The starting design is a 124-residue nanobody set against a phosphopantetheinyl transferase family protein from Campylobacter. Its CDR2 rests on a hydrophobic patch formed by the target's helices, CDR3 runs alongside the N-terminal strand, and CDR1 bridges helix and strand. Nothing here is measured: the structures and the outcomes are all computed.

Target sequence: MPKFALFITTKALHSFNLYKSDKRRLKKYPNLKYQSGFLLSRSLKWQFKLKDKICISHKKDICVIARSKRKIGIDIEELKERNFGAVMDFCFSNDEKNLVKNADDKLLAFYQIYTTKEAFIKLQNLGFSHLQSVNFNAILNRMKTKHITYKNFLITIVYKGK

Starting nanobody: QVQLQESGGGLVQAGGSLRLSCTTSGFTLLNYYMSWFRQAPGEEREFVGEILWVLGVTRYADSVKGRFTISRDNAKNTFYLQMNSLKTEDTAVYYCAREAEITLGLVTDEYDPWGQGTQVTVSS

Computed backbone of the complex, before any changes:
């Protein structure tokens, strides 16, 4: 039995229509018409008739959408080297920092935790300021996760298993 | 071509210990959950436990918590099931499995590949 549907695109259709809610959002924020994340996601929504029960994430020229009848979260991040210490001090608990410290692939370890927390925050309709308040191990006790590498990006989906 | 091979099964007395190994070949393990399952005669295949490879985070079925431990050795592309305080009800064929590749479209919770299985028999 399918748990969710996954959609990816790197190119917007030449032309596409907007749902009413997206038209209202564009009227409120007109500069969205120039943003690749908006164009990619709304093109994809129109192409596959993804009106509701979805979670959207984009990074650079890639947009992903997950759809499920149940709550779902998705996050995409580029796997690039950076000074993770400062981000972890701000966003991770001590147990999460230790998971990264003890991993052989520290870059992937960081992004697996980070994207899982971001996807869960989206699933619960929380703001990004809640990164410190959600815990990776607690998420894994309640939810299923899937990780996909696509080019140099990591995609993480958090969803209900049962 | 991706393959999994279990080893380490055998006959052991109740209260004893046994360590199973699952050696992987033909792929990297980075994004995957790797799992142990077991199947007793006449029963459905039962989840035993899993490990998220990169982070080493483990989860176990309630029936084996505190007695079984999963670990991995990245250099050997191998993960292990350490079974302690064995009971006769632990008698089963034990399988290792990898979380199936995710494809675009509809996604299910499946495993592929599976190992061939190794027999564990716990005598009283």
């Amino acid at each position: 039995m399918p748990k969710f549907a996954l959609f990816i695109t790197t190119k917007a259709l030449h032309s596409f229509n907007l749902y009413k809610s997206d038209k209202r959002r564009l009227k409120k924020y007109p500069n969205l018409k120039y943003q690749s994340g908006f164009l990619l996601s709304r093109s994809l929504k129109w192409q596959f008739k993804l009106k509701d029960k979805i979670c959207i994430s984009h990074k650079k020229d890639i947009c992903v959408i997950a759809r499920s009848k149940r709550k779902i979260g998705i996050d995409i991040e580029e796997l690039k080297e950076r000074n993770f210490g400062a981000v972890m001090d701000f966003c991770f608990s001590n147990d999460e920092k230790n998971l990264v410290k003890n991993a052989d692939d520290k870059l992937l370890a960081f992004y697996q935790i980070y994207t899982t927390k971001e996807a869960f925050i989206k699933l619960q309709n929380l703001g990004f300021s809640h990164l410190q308040s959600v815990n990776f191990n607690a998420i894994l006790n309640r939810m299923k996760t899937k990780h996909i590498t696509y080019k140099n990006f990591l995609i993480t989906i958090v969803y209900k298993g049962k | 071509q991706v393959q999994l091979q279990e080893s380490g099964g055998g006959l052991v007395q109740a209260g004893g210990s046994l360590r199973l190994s699952c050696t992987t070949s033909g792929f990297t393990l980075l994004n995957y959950y790797m799992s142990w399952f077991r199947q007793a005669p006449g029963e459905e295949r039962e989840f035993v436990g899993e490990i998220l490879w990169v982070l080493g985070v483990t989860r176990y079925a309630d029936s084996v918590k505190g007695r079984f431990t999963i670990s991995r050795d990245n250099a050997k592309n191998t993960f292990y099931l350490q079974m302690n305080s064995l009971k006769t009800e632990d008698t089963a064929v034990y399988y290792c499995a990898r979380e199936a590749e995710i494809t675009l479209g509809l996604v299910t919770d499946e495993y592929d590949p599976w190992g061939q299985g190794t027999q564990v028999t716990v005598s009283s």

Numbering is sequential along each chain and follows no antibody scheme. Each candidate makes one or two swaps in the running best, initially this starting nanobody.

## Candidate 1: G105F

G105F puts a ring on Gly105 in CDR3, whose backbone hydrogen-bonds to that of the target's Leu6. The predictions suggest that this variant binds far less strongly than the running best. It has no reliable pose from which to read contacts. Probably the backbones approach too closely to admit a ring, or the loop needs a conformation that favors glycine.

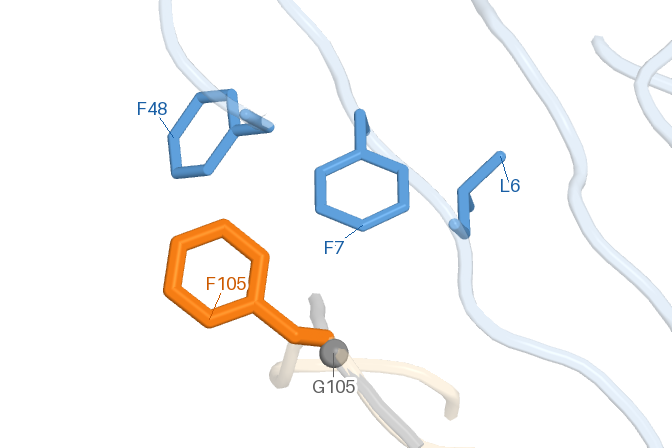
G105F, with the old side chain in gray, the new one in orange, and target residues Leu6, Phe7 and Phe48 in blue. Here and below, any dashes link polar atoms that lie close in one sampled model; only those that persist from model to model count as bonds in the text.

## Candidate 2: L30W and Y33S

Both swaps are in CDR1. Leu30 lies against the target's Leu108 and makes a backbone hydrogen bond to its Gln112, while the binder's Tyr33 hydrogen-bonds to target Thr145. When it comes to L30W with Y33S, predicted binding gets worse. Trp30 still meets Leu108, but both hydrogen bonds go, and Ser33 makes no lasting contact. Serine is probably too short to reach, though either swap could be responsible.

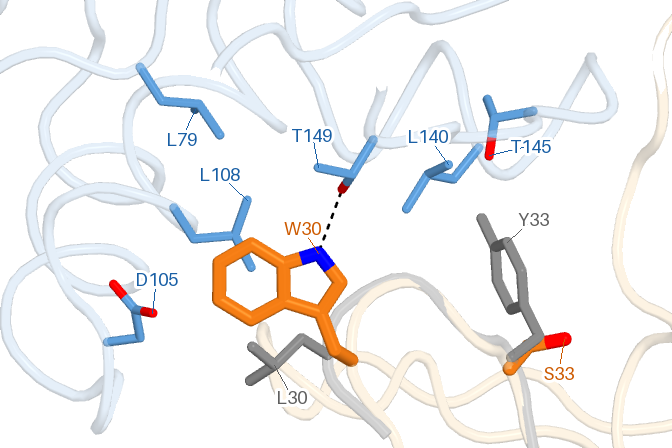
L30W and Y33S, with target residues including Leu108, Leu140 and Thr145.

## Candidate 3: L104V and G105F

L104V shortens a CDR3 leucine that rests on the target's Leu6 and Ile8, and G105F replaces the backbone-paired glycine beside it. With these swaps, the computed affinity falls sharply, and the binder cannot be placed with confidence. G105F does the same alone, so we learn little about valine at 104.

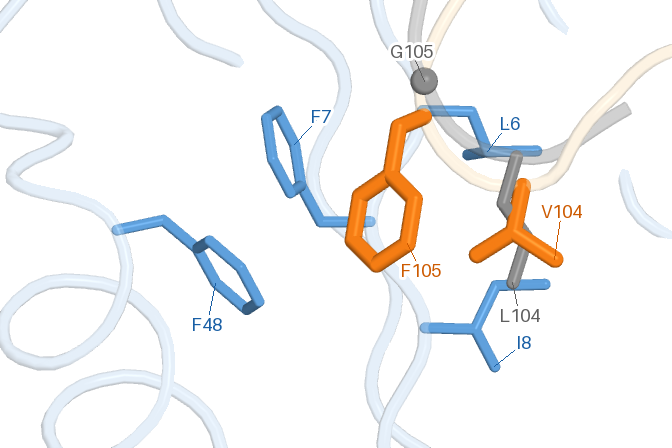
L104V and G105F beside target Leu6, Phe7, Ile8 and Phe48.

## Candidate 4: V54W and L104I

V54W enlarges a CDR2 valine seated on the target's helical Leu108 and Ala109. L104I moves the branch point of the leucine touching target Leu6 and Ile8. Modelled binding, given this pair, drops steeply, and no convincing pose emerges. Tryptophan may be too bulky against the helix, or isoleucine may fit the strand poorly; neither swap is tested alone.

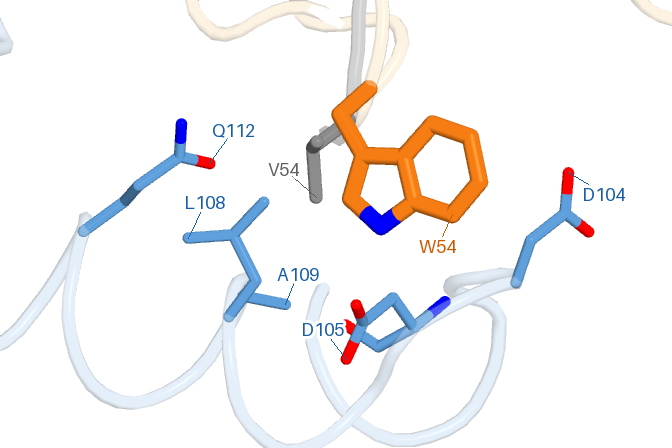
V54W with target Asp104, Asp105, Leu108, Ala109 and Gln112.

## Candidate 5: V54I and G105V

V54I adds a carbon to the valine on target Leu108 and Ala109, while G105V replaces the glycine paired with target Leu6. It seems from the modelling that this variant binds much less strongly than the running best. Its placement is uncertain. Given the result with phenylalanine, I suspect the loss of glycine, although Ile54 may contribute.

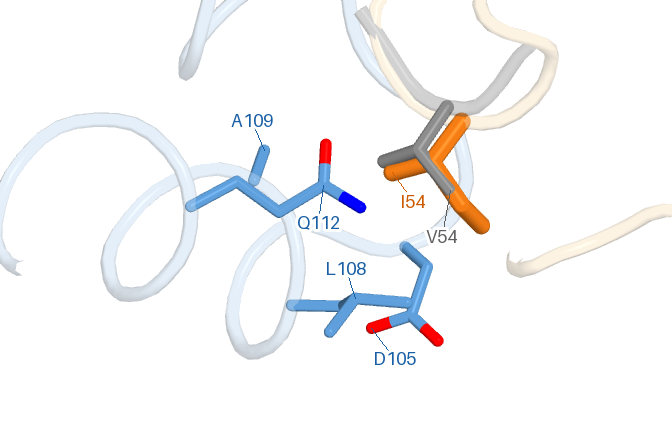
V54I, with the variant laid onto the earlier design's pose, near target Asp105, Leu108, Ala109 and Gln112.

## Candidate 6: E99Y and L106V

In CDR3, Glu99 forms a salt bridge with the target's Lys146, and Leu106 leans on the target's Pro2. As for E99Y with L106V, predicted binding gets far worse. There is no dependable pose to inspect. Tyrosine cannot supply the negative charge that complements the lysine, which is a plausible cause, but its effect is entangled with that of the shorter Val106.

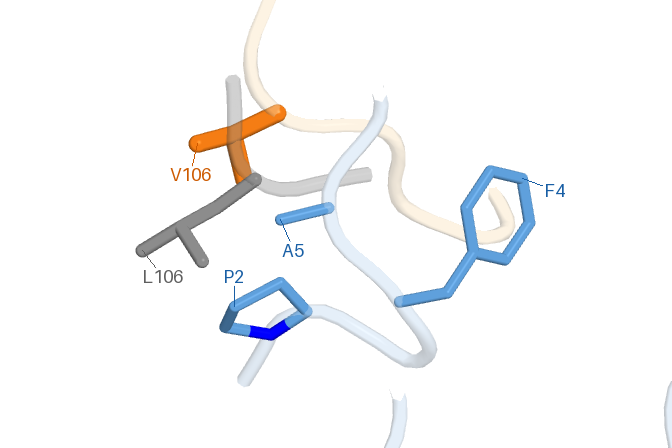
L106V with target Pro2, Phe4 and Ala5.

## Candidate 7: N31M

N31M replaces a CDR1 asparagine that hydrogen-bonds to the target's Gln112 and Thr149 and lies against its His147. With this swap, the expected affinity falls. Met31 touches target Leu108, His147, Thr149 and Leu154, but makes neither hydrogen bond, and the binder's Leu30 loses its backbone bond to Gln112. Broader packing apparently does not repay the loss of an amide among polar partners.

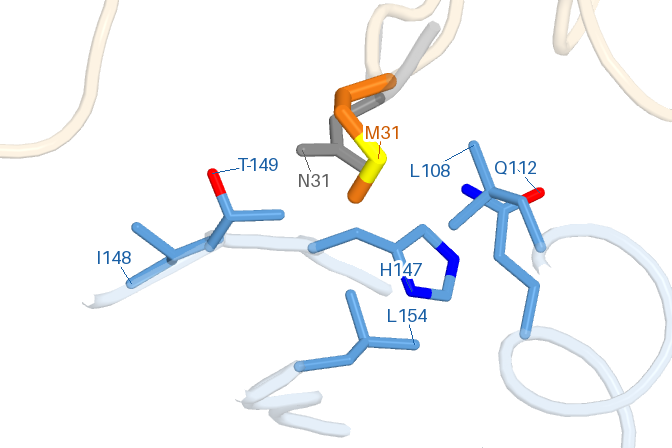
N31M among target residues including Gln112, His147, Thr149 and Leu154.

## Candidate 8: D109E

D109E lengthens a CDR3 acid by one methylene. Asp109 forms salt bridges with the target's Lys144 and Lys146, hydrogen-bonds to its Tyr159 and rests against its Lys3. Computed binding, given D109E, drops a long way. Glu109 holds no consistent contact, and new contacts from the binder's Glu99, Ala100 and Ile102 do not compensate. The charge is unchanged, so the site probably requires a carboxylate at aspartate's exact reach.

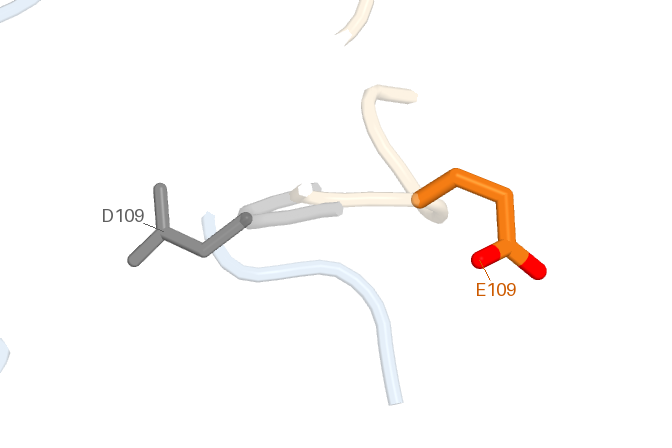
D109E, with the old binder laid onto the new pose and no target residue close enough to draw.

## Candidate 9: L52F and L55V

In CDR2, L52F enlarges a leucine that only grazes the target's Gln112, Phe136 and His147. L55V shortens one nestled among target Leu99, Ala109, Ile113 and Phe136. This variant is predicted to bind less strongly than the running best. Val55 keeps the leucine's partners, whereas Phe52 finds no stable contact. That points tentatively to the phenylalanine, though the contacts offer no clear mechanism.

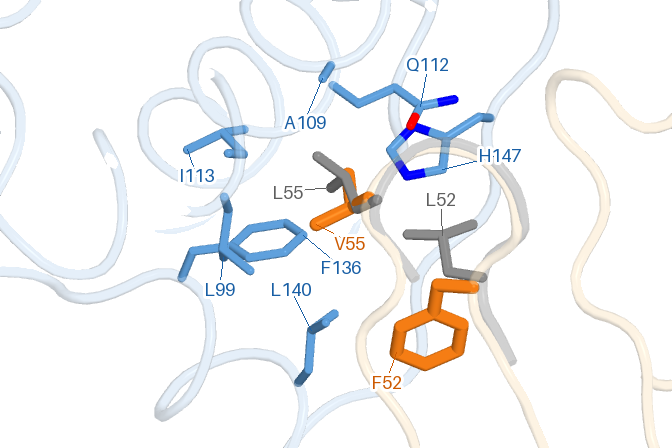
L52F and L55V, with target residues including Leu99, Ile113, Phe136 and His147.

## Candidate 10: L30R and T108W

L30R puts a charge where the binder's Leu30 meets target Leu108 and Gln112. T108W enlarges a CDR3 threonine that just brushes the target's Met1, Pro2, Lys3 and Lys146. When it comes to this pair, predicted binding gets better, and both swaps enter the running best.

Trp108 now lies against the target's Met1 and Pro2. Arg30 makes only glancing contact, and the binder's Asn31 loses its hydrogen bond to target Gln112. A broad indole covering the target's N-terminus is the likelier source of the gain, but neither swap is isolated.

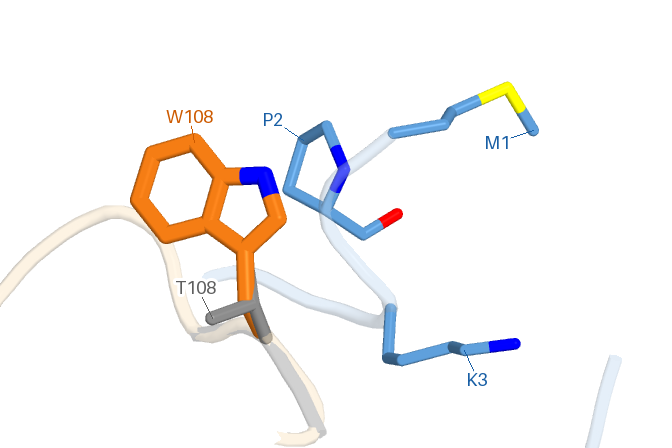
T108W with target Met1, Pro2 and Lys3.

## Candidate 11: G105I

G105I puts a branched side chain on the glycine that pairs with the backbone of target Leu6. With G105I, the modelled affinity falls far below that of the running best, and no trustworthy pose remains. Phenylalanine, valine and isoleucine at 105 all accompany the same result, consistent with a need for glycine's small size or backbone freedom.

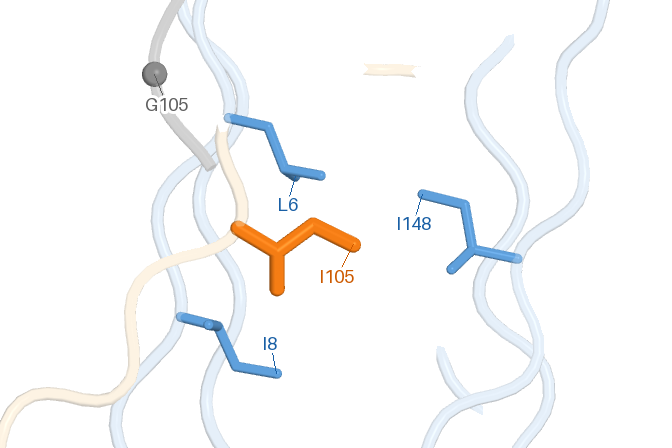
G105I, with the variant laid onto the earlier design's pose, beside target Leu6, Ile8 and Ile148.

## Candidate 12: I102V

I102V trims a carbon from a CDR3 isoleucine lying on the target's Lys146 and Ile148. Predicted binding, given I102V, rises, and the swap is carried forward. Val102 keeps both partners, and over in CDR1 Arg30 gains a salt bridge with target Asp105. The smaller side chain may let the binder settle more comfortably, but the local contacts do not explain the gain.

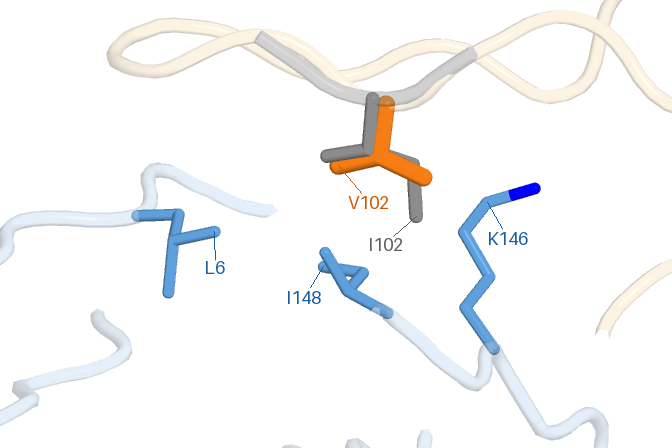
I102V with target Leu6, Lys146 and Ile148.

## Candidate 13: E99D

E99D shortens the CDR3 glutamate that pairs with the target's Lys146. It seems from the calculation that this variant binds far less strongly than the running best. Asp99 keeps the salt bridge, and some contacts appear elsewhere. However, the binder's Val107 loses its packing against Lys146, and its Asp109 no longer lies against target Lys3 and Lys144. Holding the bridge with a shorter arm may pull the rest of the loop out of position.

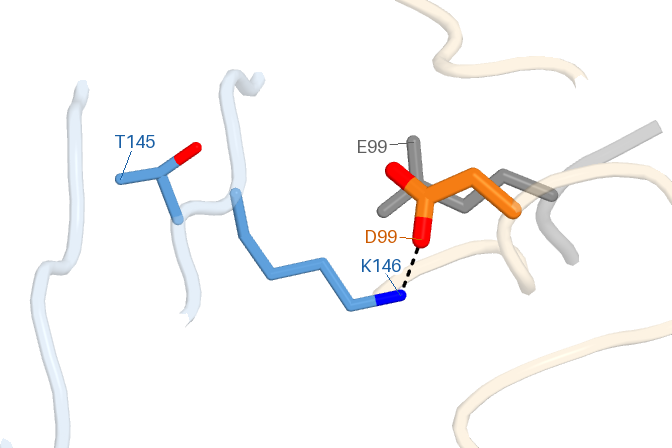
E99D with target Thr145 and Lys146.

## Candidate 14: Y33W and L55V

Y33W enlarges the CDR1 tyrosine that hydrogen-bonds to target Thr145. L55V shortens the CDR2 leucine among target Leu99, Ala109, Ile113 and Phe136. With these swaps, the computed affinity rises, and both join the running best.

Trp33 hydrogen-bonds to Thr145, including its backbone, and reaches target Leu140. Val55 keeps the leucine's partners and adds target Gln112. The binder's Arg59 also settles against Leu140 and no longer sits close to the like-charged target Lys144. In CDR1, Asn31 regains its bond to Gln112, while Arg30 loses its salt bridge. Tryptophan plausibly suits this spot by offering both a donor and a hydrophobic face. Since L55V also appears in candidate 9, with the opposite outcome, its own contribution stays uncertain.

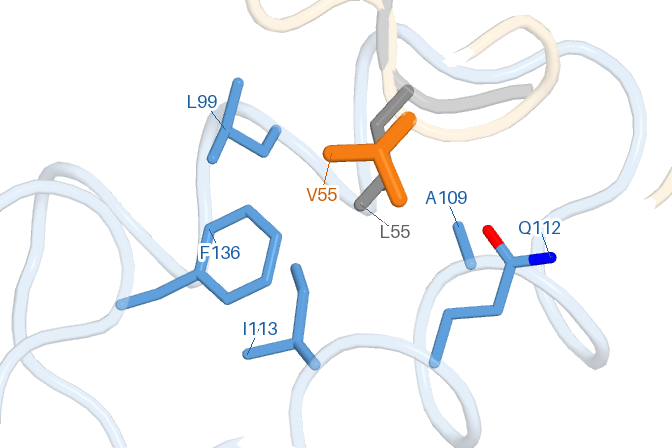
L55V with target Leu99, Ala109, Gln112, Ile113 and Phe136.

## Candidate 15: V55T and E99G

V55T introduces a hydroxyl where the binder's Val55 meets target Leu99, Ala109, Gln112, Ile113 and Phe136. E99G removes the side chain that bridges to target Lys146. Expected binding, given both swaps, drops. Thr55 retains only Ala109 and Phe136, and Gly99 scarcely reaches the lysine. Polarity in a greasy patch and the missing salt bridge could each account for the loss.

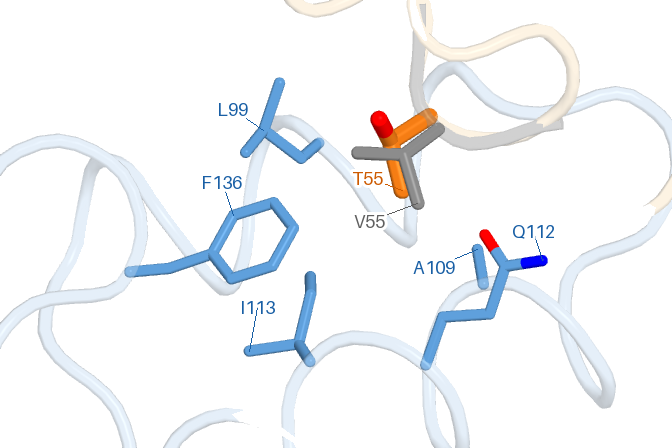
V55T with target Leu99, Ala109, Gln112, Ile113 and Phe136.

## What this target wants

The best design overall is candidate 14, which carries L30R, Y33W, L55V, I102V and T108W. It is predicted to bind far better than the start, and its interface is modelled with confidence.

Final nanobody: QVQLQESGGGLVQAGGSLRLSCTTSGFTLRNYWMSWFRQAPGEEREFVGEILWVVGVTRYADSVKGRFTISRDNAKNTFYLQMNSLKTEDTAVYYCAREAEVTLGLVWDEYDPWGQGTQVTVSS

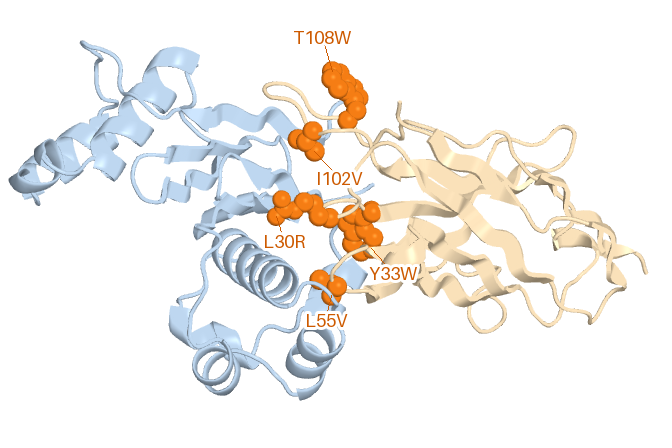
The whole final complex, with the target in pale blue, the binder in pale orange, and side chains that differ from the start as orange spheres.

The predictions favor a CDR3 that pairs backbone to backbone with the target's first strand, through Gly105 to target Leu6 and Val107 to target Lys3 and Phe4. They also favor acids of particular lengths: glutamate at binder position 99 for target Lys146, and aspartate at 109 for target Lys144, Lys146 and Tyr159. Hydrophobic side chains complete the loop, with valine preferred to isoleucine at 102, leucines retained at 104 and 106, and tryptophan at 108, tested only together with Arg30.

In CDR1 and CDR2, the favored design has a hydrogen-bonding asparagine at 31, a large aromatic donor at 33, and compact hydrophobic residues at 54, 55 and 57 against the target's helices.

The clearest things to avoid are bulky or branched residues at binder position 105, exchanging aspartate and glutamate at 99 or 109, and trading the amide at 31 for methionine's packing. On the weaker evidence of paired swaps, the predictions also discourage aromatic rings at 52 and 54, a small residue at 33, a polar one at 55, and removing the charge at 99.